# Designing a minibinder for a KfrA domain protein

The target is the KfrA N-terminal DNA-binding domain-containing protein from Endozoicomonas.

Target sequence: MESDNLEKLQHRVTEAEAFEASILRNLEETQHRVGECSERLTRLNSQMALLESSHEADEELAKKMDALKTELDDAEAVYREQTAQESRLQKMELDAINHLKVARNELKIAQLKSGS

Starting binder: SIIETIMSILEIIQSILTAEIEKVEEEIEKVEGNEEESETDRRQKDIILRFKKNGLGGLLILAWKLYILAMILLAQ

This is the structural model for those sequences.
Amino acid sequence: MESDNLEKLQHRVTEAEAFEASILRNLEETQHRVGECSERLTRLNSQMALLESSHEADEELAKKMDALKTELDDAEAVYREQTAQESRLQKMELDAINHLKVARNELKIAQLKSGS
Amino acid sequence: SIIETIMSILEIIQSILTAEIEKVEEEIEKVEGNEEESETDRRQKDIILRFKKNGLGGLLILAWKLYILAMILLAQ
Repeated sequence: MESDNLEKLQHRVTEAEAFEASILRNLEETQHRVGECSERLTRLNSQMALLESSHEADEELAKKMDALKTELDDAEAVYREQTAQESRLQKMELDAINHLKVARNELKIAQLKSGS
Repeated sequence: SIIETIMSILEIIQSILTAEIEKVEEEIEKVEGNEEESETDRRQKDIILRFKKNGLGGLLILAWKLYILAMILLAQ
């Protein structure tokens, strides 16, 4: 009964570790996509600087401003989607970390009781 | 003009936000490279820093959108 309980608690720790690792992998993938959004925003900022130094005709400038606005709207939408996903995964990761701490503590207490 | 003044203020805001994002990115690198802390502690700190970075990024996008709007208004 005692060794069966320790084995059960060890399995719970192993499962909690696997779950936390899975969430962390998904979080890292989403953080990569957020980084890609940041790189696109840097390019859009450079394009904005070029428009500021431009002496183009009103029609050409308006066309470039419309294109830049469209790209910025799209970049914002992608950024909002990816950061919202990151926030969800961050909450899941914090929960997974807490569950892992609890499982490890329960195993440690049971080990001390049986082995001390 | 009022619009040009608003654009100047937005440029200052963009500069401040860019600098703050760079500072947060430096802190993230330090956290990720700190092998003396437990992996759990590093992950908790990383989560907080990335939440801050994402908020600053959202504000920067807003500032850029307002700047584009101001440019459109000046073109009229």

All structures and binding outcomes described here are computed predictions rather than measurements.

## The middle of helix 2

Binder N54, on helix 2, rests against target T83 and hydrogen-bonds to target E86 and the backbone of Y79. What does N54M do?

Result: Predicted binding is far weaker, and the starting design remains the parent. The variant has no reliable docked position, so its contacts cannot be read. Methionine's side chain cannot donate a hydrogen bond to E86, which may be the cost.

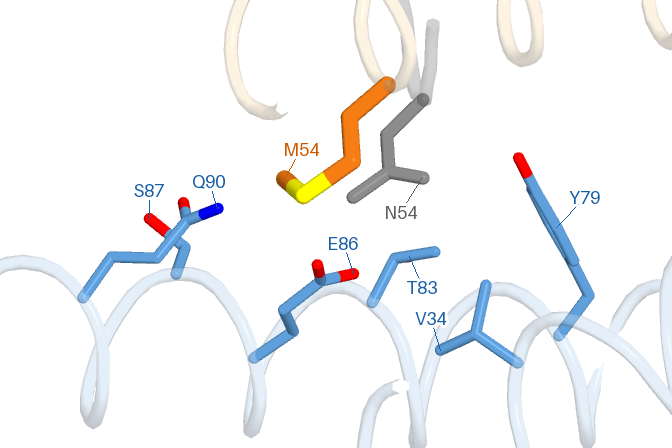
N54M near target Y79, T83 and E86, with the old side chain gray, the new one orange and target residues blue. Throughout, dashed lines are the polar contacts of just the one model drawn; only those that persist from model to model count as bonds in the text.

Further along, binder I61 sits against target L41, E76 and Y79. How does I61E fare?

Result: It underperforms badly in silico and is dropped. Again, no trustworthy arrangement emerges. Glutamate probably spoils a close nonpolar fit while putting a negative charge beside target E76.

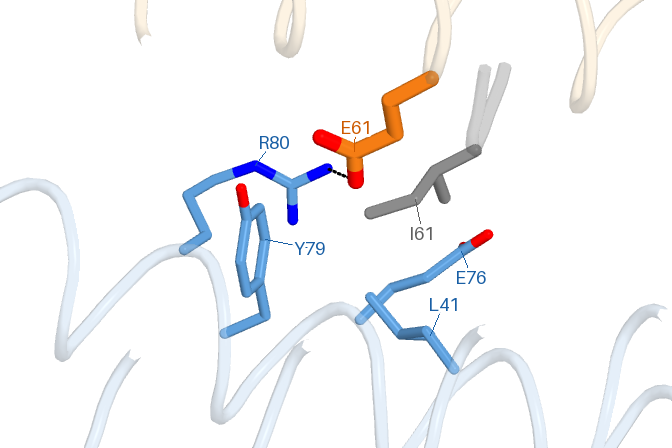
I61E with target L41, E76, Y79 and R80.

## The flanks of the interface

Binder Q44, early in helix 2, leans on target L94. What happens when Q44S shortens it?

Result: Predicted binding is about the same, and the parent stays. Serine only grazes L94, suggesting that glutamine's contact contributes little.

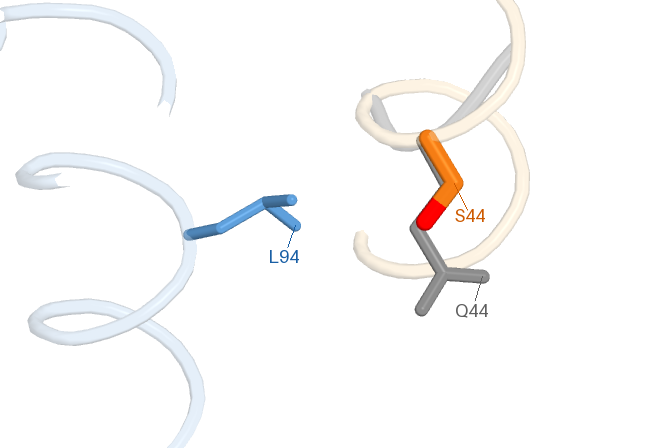
Q44S beside target L94, with the old binder overlaid on the new pose.

On helix 1, binder E11 lies near target E52, which is also negative. What is the effect of E11Y?

Result: The change is predicted to be harmless but offers no gain, and is not kept. Tyrosine finds no lasting contact with the target, and the repulsion it removes appears minor.

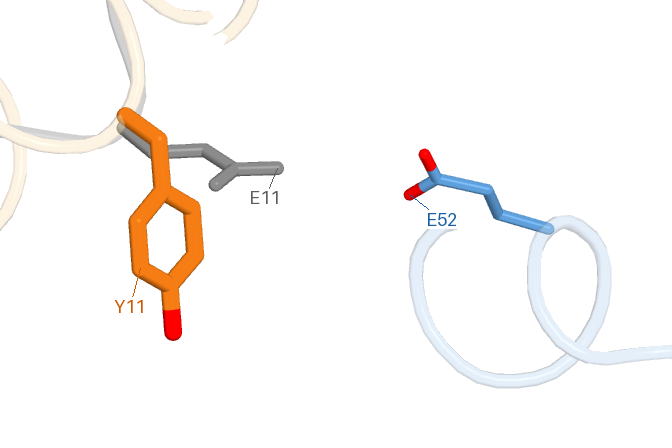
E11Y near target E52.

## The later turns of helix 2

Binder Y67 contacts target M48 and E52, and hydrogen-bonds to the latter. How does Y67K compare?

Result: It is predicted to boost binding and becomes the parent. Lysine still lies against M48 and forms a salt bridge with E52, while binder I68 gains contact with target K69. Lysine likely suits this spot because its hydrocarbon stem can cover methionine while its charged tip pairs with glutamate.

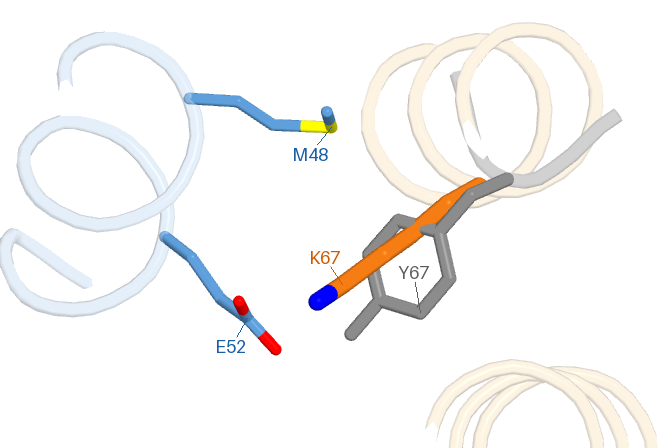
Y67K with target M48 and E52.

Binder I68 now nestles among target M48, M65, L68 and K69. Does I68L, which only moves a branch in the side chain, make a difference?

Result: Predicted binding is stronger, and the change joins Y67K in the parent. Leucine touches the same residues, and binder W64 loses a contact with target L72, so the contacts do not explain the gain. Leucine's shape, or its greater tendency to form helices, may be responsible.

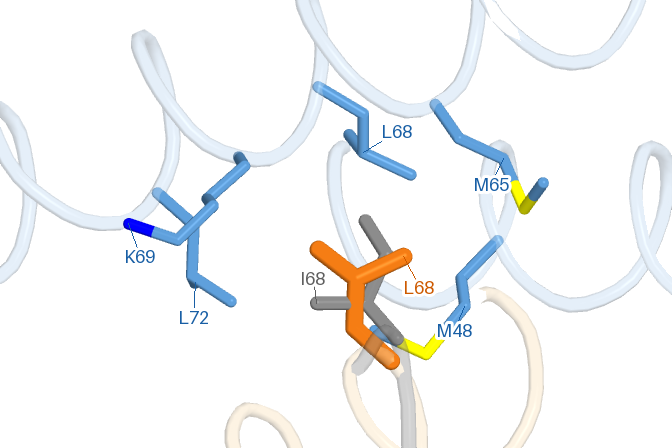
Binder change I68L among target M48, M65, L68, K69 and L72.

Binder I61 still meets target L41, E76 and Y79. What follows from I61F, which is nonpolar but larger?

Result: The change is predicted to diminish binding sharply and is discarded. The ring touches target L41, A75 and E76 but loses Y79, and target L72 now contacts binder L68 instead of binder K65. Taken with I61E, this suggests that the site needs both nonpolar character and a compact shape.

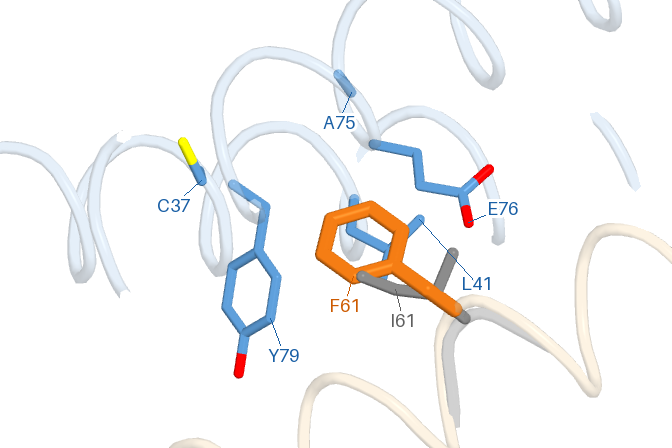
I61F with target C37, L41, A75, E76 and Y79.

Binder L68 fills the space among target M48, M65, L68 and K69. How does L68F perform there?

Result: It underperforms the parent in silico, so leucine stays. Phenylalanine keeps the other partners but misses target L68. The salt bridge from binder K67 to target E52 disappears, as do the contacts of binder M71 with target L51 and binder I72 with target M65. The ring probably fits poorly and unsettles its neighbors.

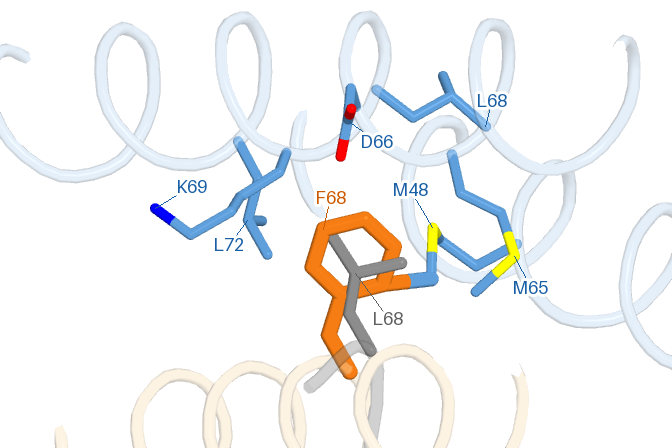
Binder change L68F among target M48, M65, L68, K69 and L72.

L68Y replaces the same binder leucine, in the same surroundings, with a ring bearing a hydroxyl. What is the outcome?

Result: The change is predicted to be harmful and is set aside. Tyrosine hydrogen-bonds to the backbone of target M65, but it too misses target L68. Binder K65 loses its contact with target L72 and its salt bridge to D73, and binder M71 parts from target L51. The added hydrogen bond apparently cannot offset an awkward aromatic shape.

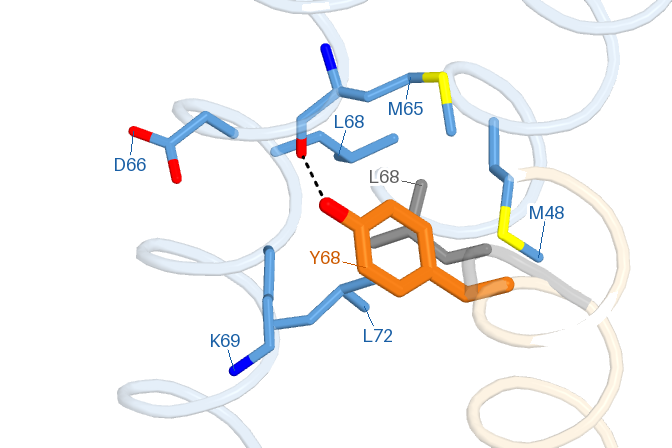
Binder change L68Y among target M48, M65, L68, K69 and L72.

## Polar contacts and the rim

Binder N54 retains its links to target Y79, T83 and E86. What does N54H do to them?

Result: Predicted binding is essentially unchanged, and asparagine stays. Histidine loses the Y79 hydrogen bond but touches T83 and still hydrogen-bonds to E86. Nearby contacts reshuffle: binder T40, D46 and R50 gain polar links to target K101, Q90 and E86, respectively, while binder R43 loses its salt bridge to target E93 and R50 leaves target Q31. The contrast with methionine suggests that a hydrogen-bond donor for E86 matters.

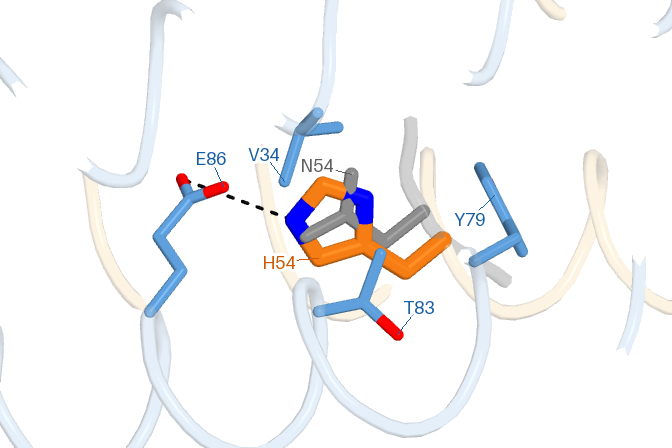
N54H with target V34, Y79, T83 and E86.

Binder D46, on helix 2, only brushes target Q31. Does D46S matter?

Result: The variant performs like the parent in silico and is not adopted. Serine makes no persistent target contact, and there was probably little to lose.

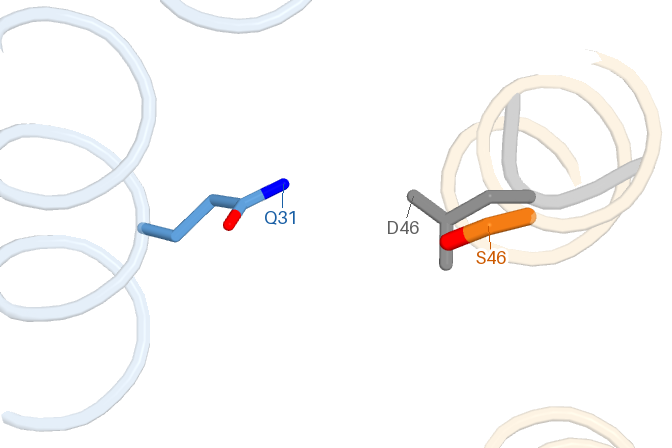
D46S near target Q31.

Binder Q14, on helix 1, has just a glancing contact with target N45. What comes of the longer, positive side chain in Q14R?

Result: The change is predicted to be neutral, leaving the parent in place. Arginine also only skims N45. Binder E11 is no longer close to target E52, another hint that this repulsion counts for little.

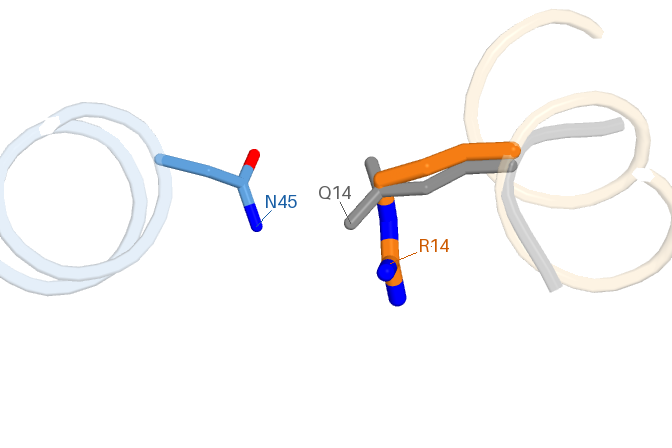
Q14R near target N45.

Binder Q44 still rests on target L94. How does Q44E, similar in size but negative, compare?

Result: It is predicted to be helpful and is carried forward alongside Y67K and I68L. Glutamate keeps L94, adds contact with target I97 and forms a salt bridge with target K101, although binder R43 loses its hold on target E93 and I97. Since serine made no difference, the gain likely comes from a negative charge with enough reach to meet K101.

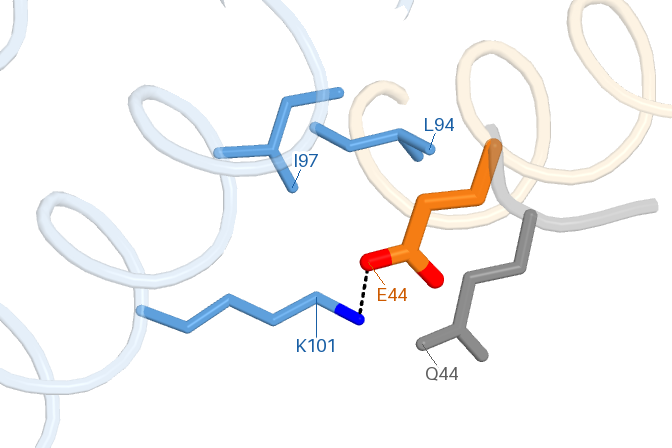
Q44E with target L94, I97 and K101.

Binder E11 sits close to the like charge of target E52 in this parent too. What does the nonpolar change E11L bring?

Result: Predicted binding holds about level, and glutamate stays. Leucine settles on no target residue, so removing the charge alone seems to achieve little.

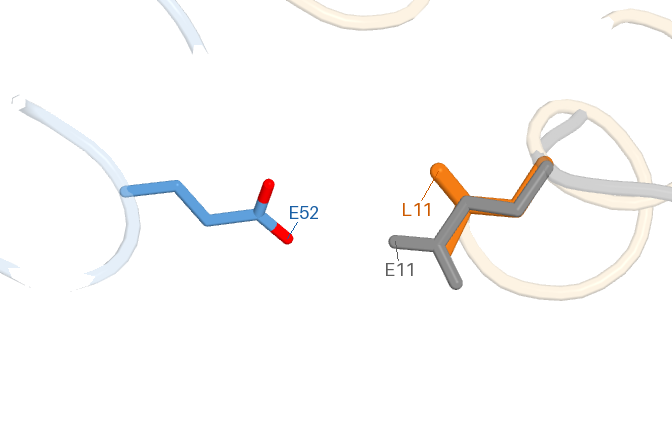
E11L near target E52.

Binder L69, late in helix 2, makes only faint contact with target K69. What is the effect of L69E?

Result: The change is predicted to be harmless, with no clear benefit, and is left out. Glutamate lies against target K69 and forms a salt bridge with it. The contacts do not show why this brings no gain, though a pair exposed to water is often worth little.

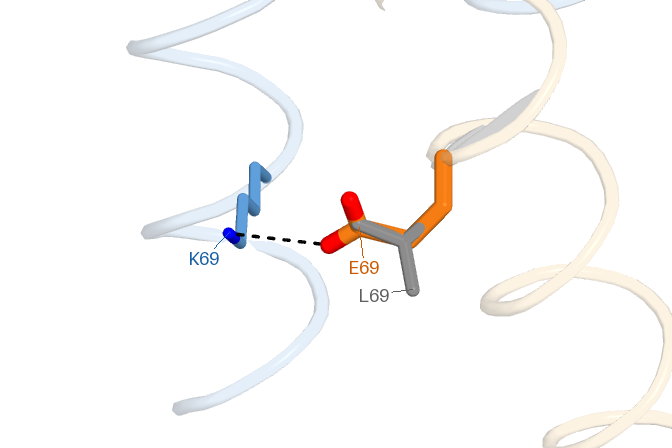
Binder change L69E beside target K69.

Binder E11 remains near target E52. How does E11Y fare in a parent that now carries Q44E, Y67K and I68L?

Result: This time it is predicted to diminish binding, and it is rejected. Tyrosine hydrogen-bonds to target E52, while binder K67 loses its salt bridge to that residue. The two side chains plausibly compete for E52. The earlier E11Y variant had no such bridge to lose, and leucine cannot offer a rival hydrogen bond.

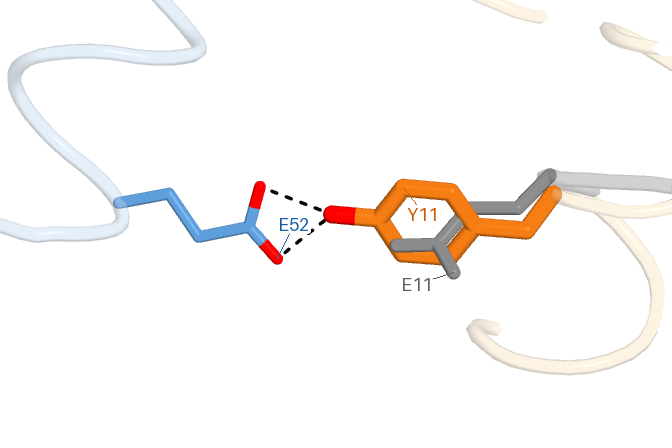
E11Y near target E52.

## The whole interface

The best design combines Q44E, Y67K and I68L. Its predicted binding is far stronger than the starting design's, and its interface is modelled with confidence.

Final binder: SIIETIMSILEIIQSILTAEIEKVEEEIEKVEGNEEESETDRREKDIILRFKKNGLGGLLILAWKLKLLAMILLAQ

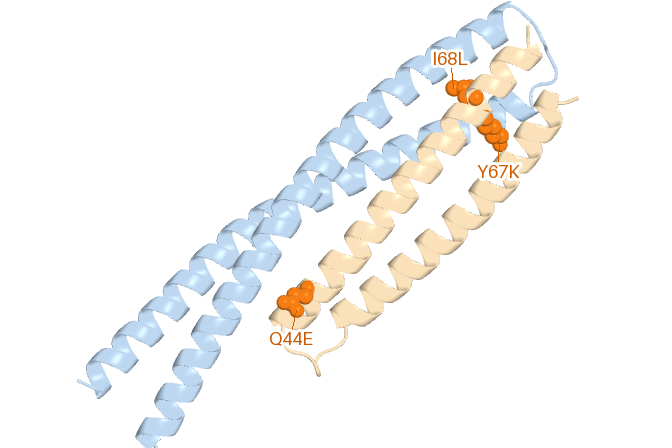
The final complex, with the target pale blue, the binder pale orange and the changed side chains as orange spheres.

## What the target wants

The predictions favor a binder whose helix 2 lays compact nonpolar side chains against the target's helices. Isoleucine suits binder position 61, against target L41 and Y79, and leucine suits position 68, among target M48, M65 and L68. Binder W64, M71 and I72 extend this surface, while I47 covers target L94, although none of these was varied.

Around that surface, the predictions favor a hydrogen-bond donor at binder position 54, asparagine or histidine, facing target E86. They also favor lysine at 67 for target E52 and glutamate at 44 for target K101. Binder R43 and K65, also untested, add salt bridges to acidic target residues.

The changes tried at binder positions 14, 46 and 69 make little predicted difference, even when one adds a salt bridge. The choices to avoid, by these predictions, are methionine at 54, glutamate or phenylalanine at 61, aromatic rings at 68, and tyrosine at 11 once K67 is paired with target E52.